# Fitting a minibinder to a helix-turn-helix protein from Alcaligenaceae

A surface that mixes greasy side chains, charged groups and exposed backbone poses a chemical dilemma. Covering its nonpolar parts is favorable, but each polar group stripped of water along the way needs a new partner. A 94-residue minibinder faces this problem on its target, a helix-turn-helix domain-containing protein from Alcaligenaceae.

Target sequence: MDTKPCHEPLLRACHLVGGQAALARLLGVAPSTVNQWVTLVRPIPFERCLGIEAAVAAQVVCEELLPSFNWAALRKRGRARKRRGVAVSELAALDPAHA

Starting binder: SLLERYIEARKRKYEKLKELLREAAKRGKPLTAKEVYAAVPDSYYDYEDRLAKELSKELGVSENELLYAVSAALAEGYSLEEAVERIRRAYRAQ

Folding the sequences together gives this model.
Amino acid sequence: MDTKPCHEPLLRACHLVGGQAALARLLGVAPSTVNQWVTLVRPIPFERCLGIEAAVAAQVVCEELLPSFNWAALRKRGRARKRRGVAVSELAALDPAHA
Amino acid sequence: SLLERYIEARKRKYEKLKELLREAAKRGKPLTAKEVYAAVPDSYYDYEDRLAKELSKELGVSENELLYAVSAALAEGYSLEEAVERIRRAYRAQ
Repeated sequence: MDTKPCHEPLLRACHLVGGQAALARLLGVAPSTVNQWVTLVRPIPFERCLGIEAAVAAQVVCEELLPSFNWAALRKRGRARKRRGVAVSELAALDPAHA
Repeated sequence: SLLERYIEARKRKYEKLKELLREAAKRGKPLTAKEVYAAVPDSYYDYEDRLAKELSKELGVSENELLYAVSAALAEGYSLEEAVERIRRAYRAQ
């Protein structure tokens, strides 16, 4: 049994765009860089998470790609995620509470 | 120091991306991959990779560990000085 995990959300992003090399071309990085992220040799730098999310039209999001990063602080106001009536705290519209 | 330069380079990218995200939110459109790449081109990675190699030797930690630690510090919102101190403390026990 292989005990070597991989980056499942990033693999999903790769499949959406046609593979690791295709994602690398979209991001402007070497294919080996993407493979290092997929095989967990290196973490995805936070700036690349944004590019990956953009490349797949948010079908994979930064919070999946690098969960340890404080995306709320980076996104500040989080407005881009909420287009449905500002009804309310129906759920995860997190405050900028991770201050 | 090399550590200060490394963290400063990554912090600069962090601040650029915050600005891009704010502008994207204002216009109601998500960032494109091309916009992100233009803000943080590959040449920045070459510089940071060289610093990370030297720092890995200096601090006695893998490049992967260093990249993770710095990224985590920036995510916590530490200032440059706080991030430097936190990283130095983390590797003092080696």

All structures and outcomes here are computed predictions, and none is an experimental measurement. Each step makes one or more replacements in the parent, meaning the best binder design so far.

## Step 1: I7A

Ile7 lies in the binder's first helix. The starting design has no reliable placement on the target, so its contacts are unknown. When it comes to I7A, predicted binding gets much better, and this variant becomes the parent.

Ala7 makes no lasting contact with the target, so direct contacts do not explain the gain. The smaller, helix-favoring side chain may change how the binder's own helices settle together.

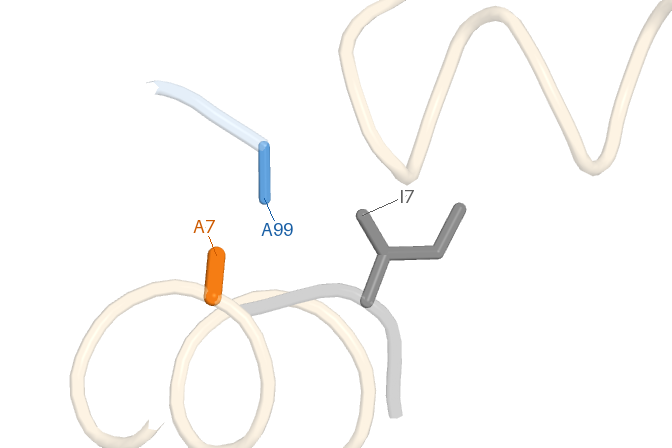
I7A with target Ala99, the old binder overlaid on the new pose, with the old side chain in gray, the new one in orange and the target in blue. The close-ups each come from a single predicted structure, whose polar contacts are dashed; a bond that most other predictions lack is treated as absent in the text.

## Step 2: L21K

Here L21K is examined, at a helix 1 leucine that rests against target Leu50 and Leu74. Predicted binding is greatly diminished by it, and the parent stays.

The variant cannot be placed with confidence. Lysine probably brings a charge between two nonpolar side chains, where it would give up water and find no partner.

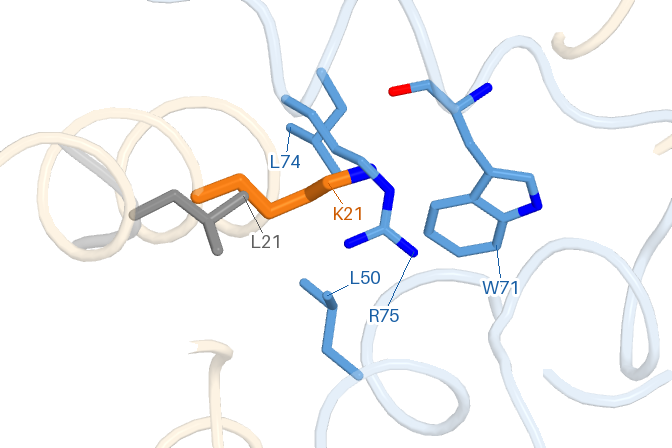
L21K overlaid on the parent's pose, with target Leu50, Trp71, Leu74 and Arg75.

## Step 3: L17F/A25P

In helix 1, binder Leu17 meets target Phe46, Glu47 and Leu50, while binder Ala25 touches target Arg77. As a variant of the parent, L17F/A25P is predicted to be a far weaker binder, and it is dropped.

No dependable complex emerges. Phenylalanine may be too bulky for the leucine's space, and proline may disturb the helix, but their effects cannot be separated.

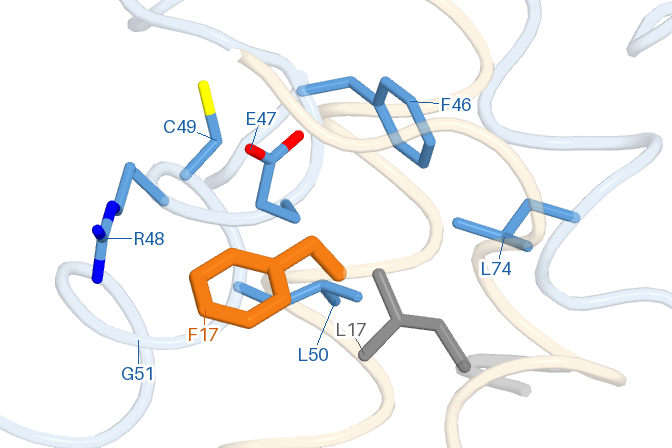
L17F overlaid on the parent's pose, with target residues including Phe46, Glu47, Leu50 and Leu74.

## Step 4: N64I

Asn64, in binder helix 4, lies against target Val41. With N64I, modelled binding gets better, and the replacement joins I7A in the parent.

Ile64 only grazes target Leu40 and Val41, but the binder shifts, and its loop residues Val40 and Pro41 gain backbone hydrogen bonds to target Arg48. Isoleucine suits nonpolar neighbors better than an amide does, although the benefit may owe more to this repositioning than to the light local contact.

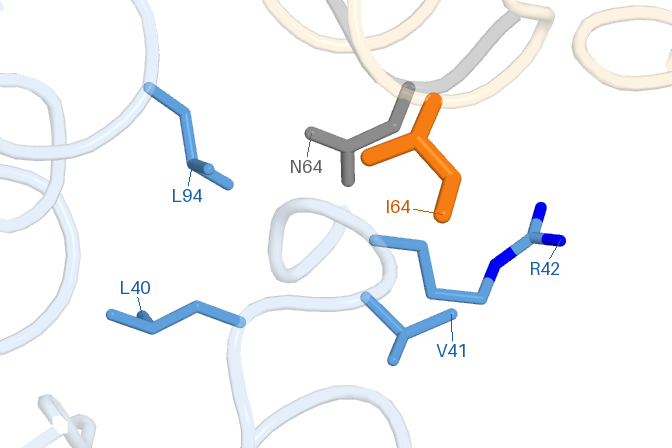
N64I with target Leu40, Val41, Arg42 and Leu94.

## Step 5: A33Y/V36N

This step examines A33Y/V36N in helix 2, where binder Ala33 touches target Ala55 and binder Val36 covers target Leu50 and Gly51. Computed binding is sharply reduced, so neither replacement is kept.

The binder no longer finds a well-defined position. Target alanine and glycine allow a close approach that tyrosine could obstruct, and asparagine would put a polar group on a nonpolar patch. Either could be responsible.

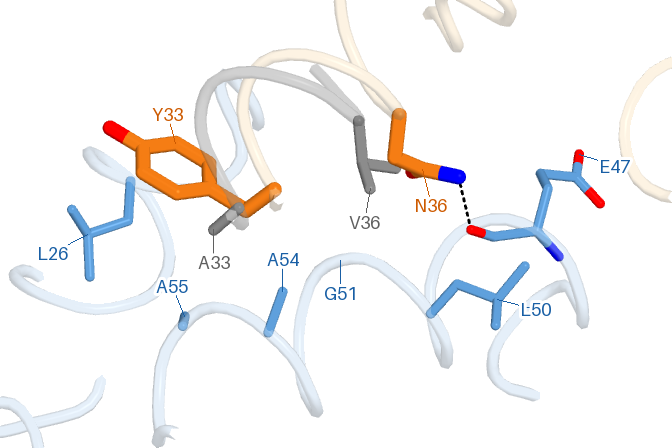
A33Y/V36N with target residues including Leu50, Gly51, Ala54 and Ala55.

## Step 6: E48R

Glu48, in binder helix 3, forms a salt bridge with target Arg42. The E48R variant is expected to bind far more weakly than the parent and is set aside.

The binder adopts a different pose, in which its new arginine pairs with target Glu63 but also lies near the positive target Arg75. Reversing the charge likely turns attraction to target Arg42 into repulsion, making the original arrangement unfavorable.

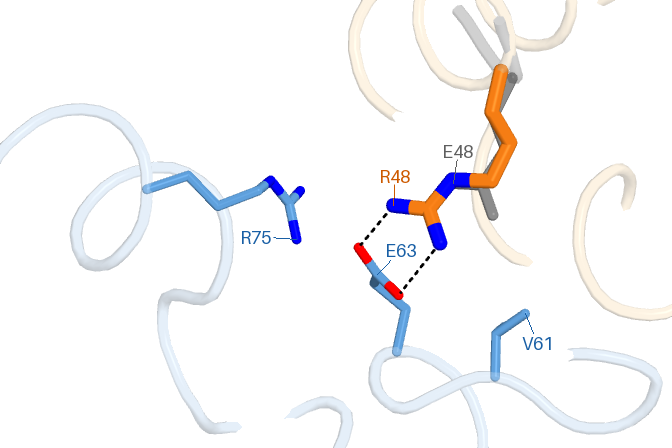
E48R with target Val61, Glu63 and Arg75, the old binder overlaid on the new pose.

## Step 7: K13D

Lys13, in binder helix 1, lies along target Glu47 and forms a salt bridge with it. When it comes to K13D, predicted binding gets much worse, and lysine stays.

Asp13 places one negative charge beside another. Binder Arg10 takes up a salt bridge with target Glu47, while binder Pro41 loses its hydrogen bond to target Arg48. The substitute pairing apparently cannot make up for the repulsion and the lost contacts.

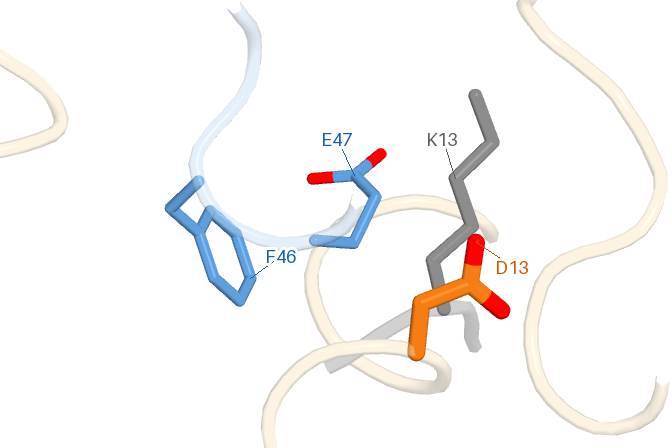
K13D with target Phe46 and Glu47.

## Step 8: K13L

Here K13L is examined, exchanging the same partner of target Glu47 for an uncharged side chain. Modelled binding is greatly diminished, and the parent is unchanged.

There is no trustworthy pose to inspect. Leucine offers hydrocarbon for packing but cannot form a salt bridge. Together with K13D, this suggests that the positive charge itself matters at this position.

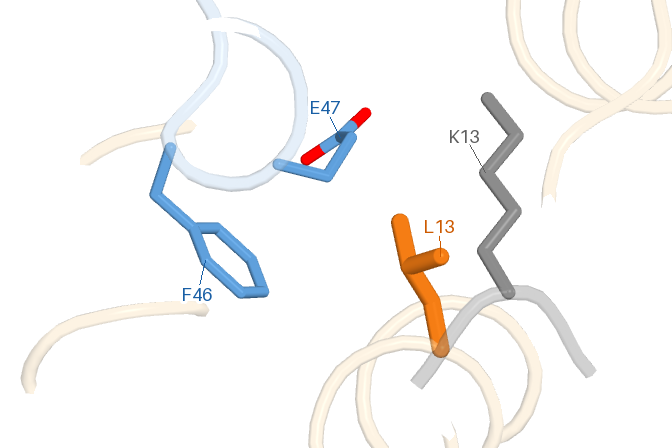
K13L with target Phe46 and Glu47.

## Step 9: R10P/Y37A

Binder Arg10, in helix 1, leans on target Phe46, and binder Tyr37, in helix 2, covers target Leu27 and Gly28. As a variant of the parent, R10P/Y37A is a much weaker binder in the prediction and is not retained.

Its placement is uncertain. Proline lacks the amide hydrogen that a helix needs, and alanine removes a broad aromatic contact, so either change or both may account for the loss.

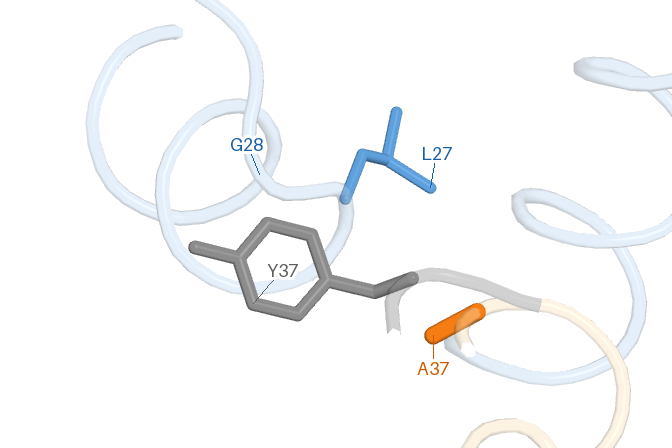
Y37A with target Leu27 and Gly28.

## Step 10: P41H

Pro41 sits in the binder loop after helix 2 and makes a backbone hydrogen bond to target Arg48. With P41H, computed binding gets far worse, so proline remains.

His41 has no stable target contact, and the pose shifts. Binder Val40 loses its bond to target Arg48, binder Glu48 parts from target Arg42, and binder Arg10 leaves target Phe46 to pair with target Glu47. New contacts with target Pro45 and Arg77 do not compensate. Proline's ring probably holds the loop in a shape suited to hydrogen bonding.

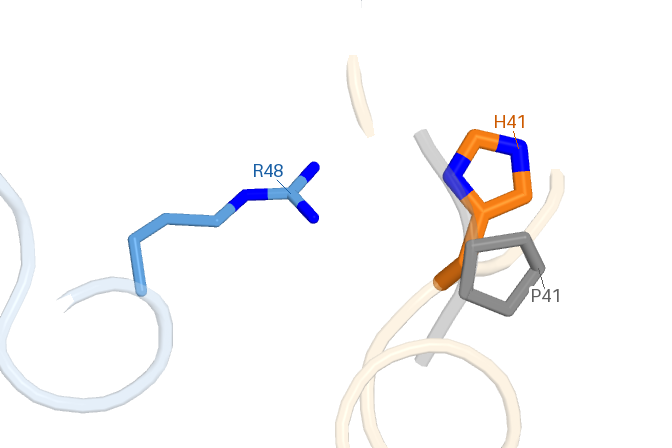
P41H with target Arg48.

## Step 11: Y14F

Binder Tyr14, in helix 1, nestles among target Phe46, Phe69 and Leu74 and hydrogen-bonds to the backbone of that leucine. Here Y14F, which removes only the hydroxyl, is examined. Predicted binding is strongly diminished, and tyrosine is kept.

Phe14 retains the same neighbors and adds target Ala73, but the hydrogen bond is gone, and binder Ala33 loses touch with target Ala55. The hydroxyl may help set the position of the ring, and with it the seating of the binder.

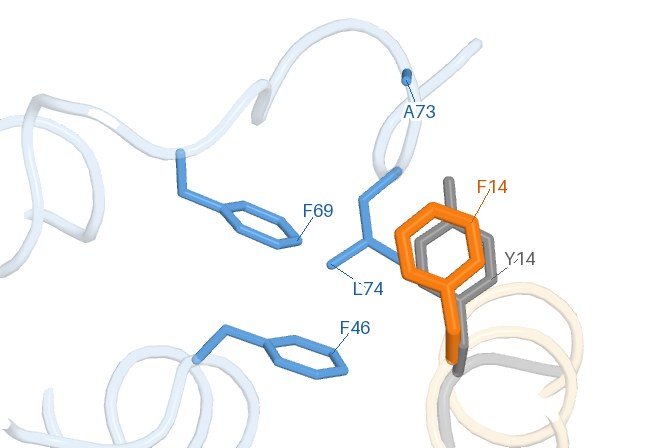
Y14F with target Phe46, Phe69, Ala73 and Leu74.

## Step 12: Y14S

Y14S puts a short, hydroxyl-bearing side chain where the binder's tyrosine meets target Phe46, Phe69 and Leu74. This variant is predicted to be a far weaker binder than the parent and is discarded.

It yields no convincing complex. Serine cannot fill the ring's space, and its hydroxyl is probably too close to the helix to reach the target backbone.

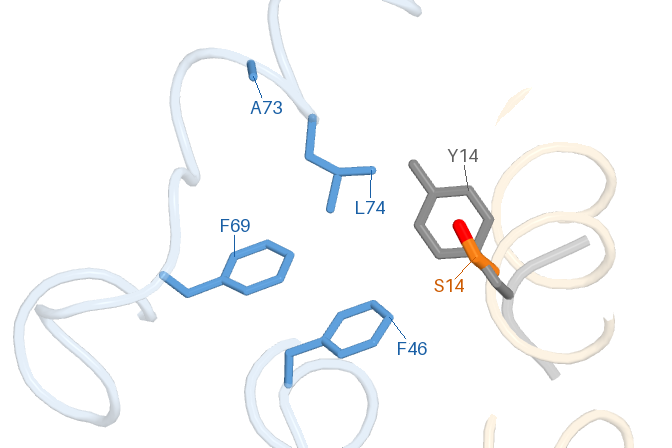
Y14S with target Phe46, Phe69, Ala73 and Leu74.

## Step 13: L17E

Binder Leu17 is in contact with target Phe46, Glu47 and Leu50. When it comes to L17E, modelled binding gets much worse, and leucine stays.

No reliable pose is found. A carboxylate here would likely be partly buried among nonpolar groups and repelled by target Glu47. A preference for a medium-sized aliphatic residue would also fit step 3, though that step includes a second replacement.

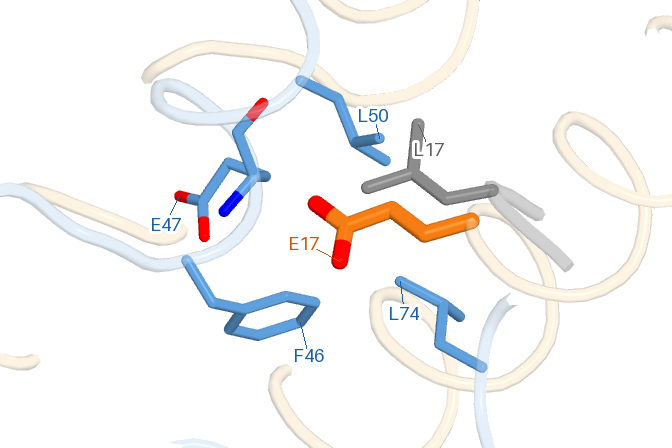
L17E overlaid on the parent's pose, with target Phe46, Glu47, Leu50 and Leu74.

## Step 14: E48I/L67V

Here E48I/L67V is examined. Binder Glu48 pairs with target Arg42, and binder Leu67, in helix 4, rests on target Pro43. Expected binding is greatly reduced, and the pair is not carried forward.

The binder's position becomes ill defined. Losing the salt bridge is a plausible cause, in line with E48R. However, valine also has a shorter reach than leucine, and both new residues are beta-branched and less suited to helices.

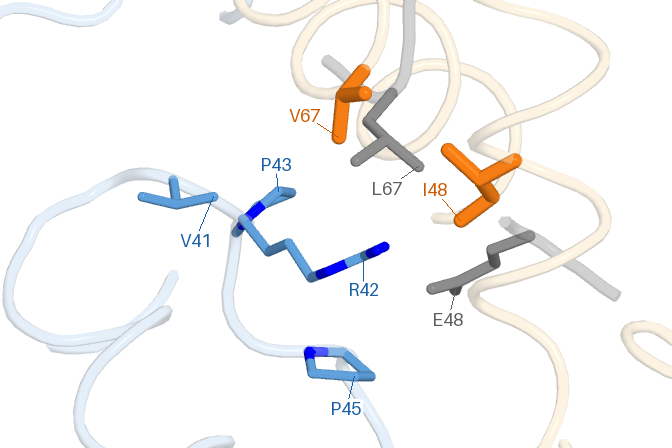
E48I/L67V with target Val41, Arg42, Pro43 and Pro45.

## Step 15: A33I

Binder Ala33, which faces target Ala55 from helix 2, is now replaced alone. As a variant of the parent, A33I is computed to be a much weaker binder, so alanine remains.

Ile33 reaches target Leu26 and Ala54 as well as Ala55. Meanwhile, binder Val40 and Pro41 lose their backbone hydrogen bonds to target Arg48, which forms a salt bridge with binder Asp42 instead. The extra bulk may push the helix and its adjoining loop out of register, as tyrosine might in step 5.

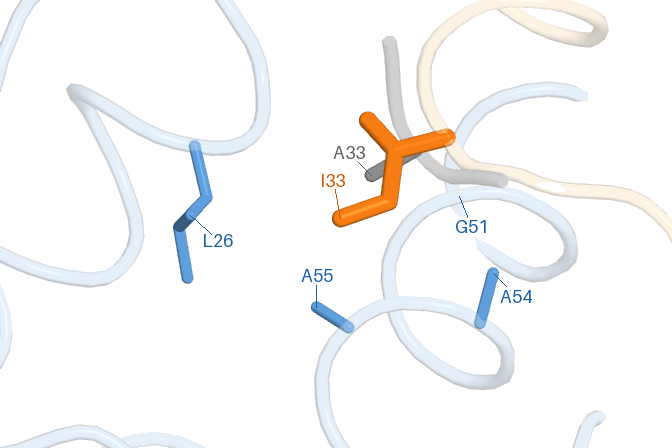
A33I with target Leu26, Gly51, Ala54 and Ala55.

## Step 16: Y14P

This replacement returns to binder Tyr14 and its cradle of target Phe46, Phe69 and Leu74. With Y14P, predicted binding gets far worse, and the parent stands.

The variant has no credible placement. Proline removes both ring and hydroxyl and probably kinks helix 1. All three replacements at this position are consistent with a need for an aromatic ring with a polar tip.

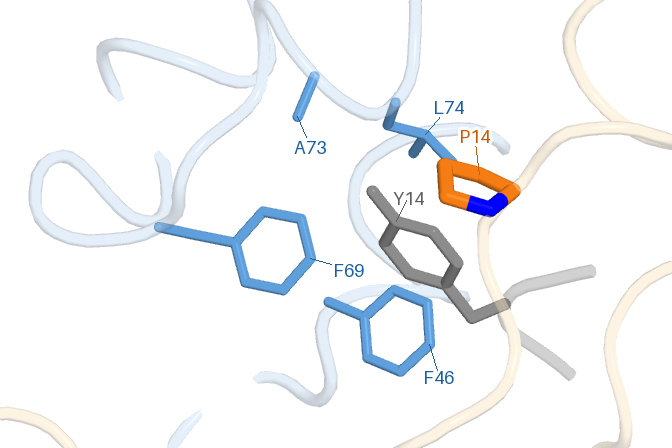
Y14P overlaid on the parent's pose, with target Phe46, Phe69, Ala73 and Leu74.

## Step 17: A90L

Here A90L is examined, at a position in binder helix 5 with no persistent target contact. Modelled binding is essentially unaffected, and the parent keeps alanine.

Leu90 does not engage the target either, which probably explains why its added size matters so little.

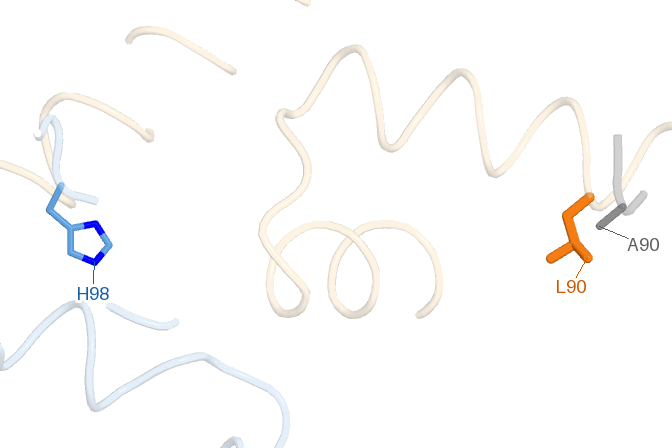
A90L with target His98.

## Step 18: K18R/Y68H

Binder Lys18, in helix 1, lies against target Leu74 and Lys76. Binder Tyr68, in helix 4, touches target Leu40, Arg42 and Pro43 and hydrogen-bonds to the backbone of the first two. The K18R/Y68H variant is predicted to be a stronger binder and becomes the parent.

Arg18 stays on target Leu74, though near the like charge of target Arg77. His68 keeps the hydrogen bond to target Leu40 and the contact with target Pro43. These contacts do not explain the gain, and neither replacement can be credited alone. Histidine may simply supply a useful bond from a more compact ring.

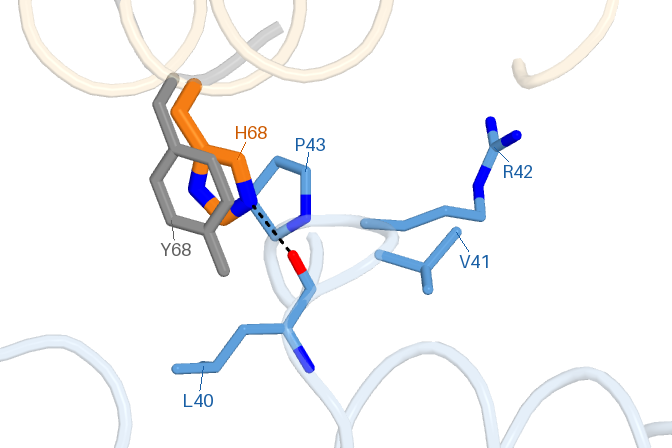
Y68H with target Leu40, Val41, Arg42 and Pro43, the old binder overlaid on the new pose.

## Step 19: H68M

Binder His68 bonds to the backbone of target Leu40 and sits against target Pro43. When it comes to H68M, computed binding gets much worse, and histidine is retained.

Met68 still touches target Pro43 but makes no hydrogen bond. The pose shifts, moving binder Ala33 from target Ala55 to Gly51. Hydrogen bonds from binder Asp42 to target Arg48 and from binder Tyr45 to target Trp37 also disappear. Tyrosine and histidine can both donate a side-chain hydrogen bond, which likely secures this part of the interface.

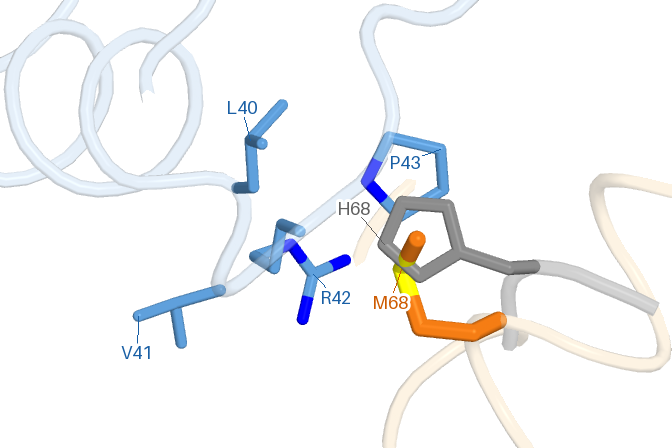
H68M with target Leu40, Val41, Arg42 and Pro43.

## The resulting design: I7A/K18R/N64I/Y68H

The best design overall comes from step 18. It is predicted to bind far better than the starting design, and its interface is modelled with confidence.

Final binder: SLLERYAEARKRKYEKLRELLREAAKRGKPLTAKEVYAAVPDSYYDYEDRLAKELSKELGVSEIELLHAVSAALAEGYSLEEAVERIRRAYRAQ

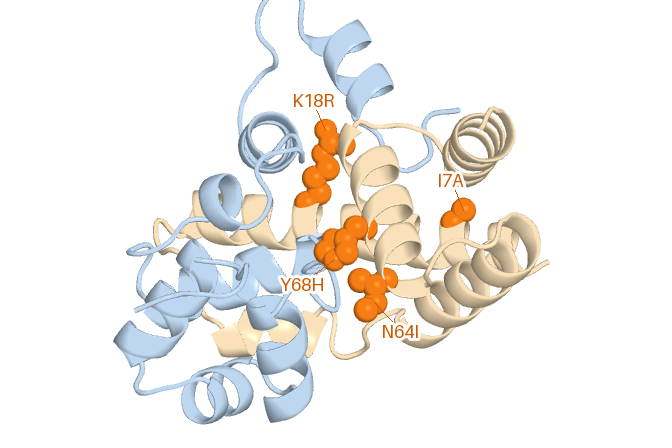
The whole final complex, with the target in pale blue, the binder in pale orange and the side chains that differ from the start as orange spheres.

## What this target wants from a binder

The predictions favor a nonpolar face on binder helix 1 that covers target Phe46, Leu50, Phe69 and Leu74, with leucines at positions 17 and 21 and tyrosine at 14. Tyrosine is preferred even over phenylalanine, although its hydrogen bond is not seen in the final complex, so the hydroxyl's role is uncertain. On helix 2, position 33 is best kept small. Binder Val36 and Tyr37 extend the packing, but are tested only in paired replacements.

Around this core, the predictions favor complementary charges: a positive residue at binder position 13 for target Glu47, and a negative one at 48 for target Arg42, which also pairs with binder Asp49. They also favor keeping binder Pro41, in the loop whose backbone meets target Arg48. On helix 4, isoleucine at 64 suits target Val41, and a hydrogen-bond donor at 68 suits the backbone of target Leu40. Alanine is preferred over isoleucine at binder position 7, apparently for an indirect reason.

The same predictions argue against charges in the nonpolar core, reversed or missing salt bridges, extra bulk at position 33 and, less certainly, proline in helix 1. A side chain that touches more of the target can still lower predicted binding, as at positions 14 and 33, where the added contact comes with lost hydrogen bonds.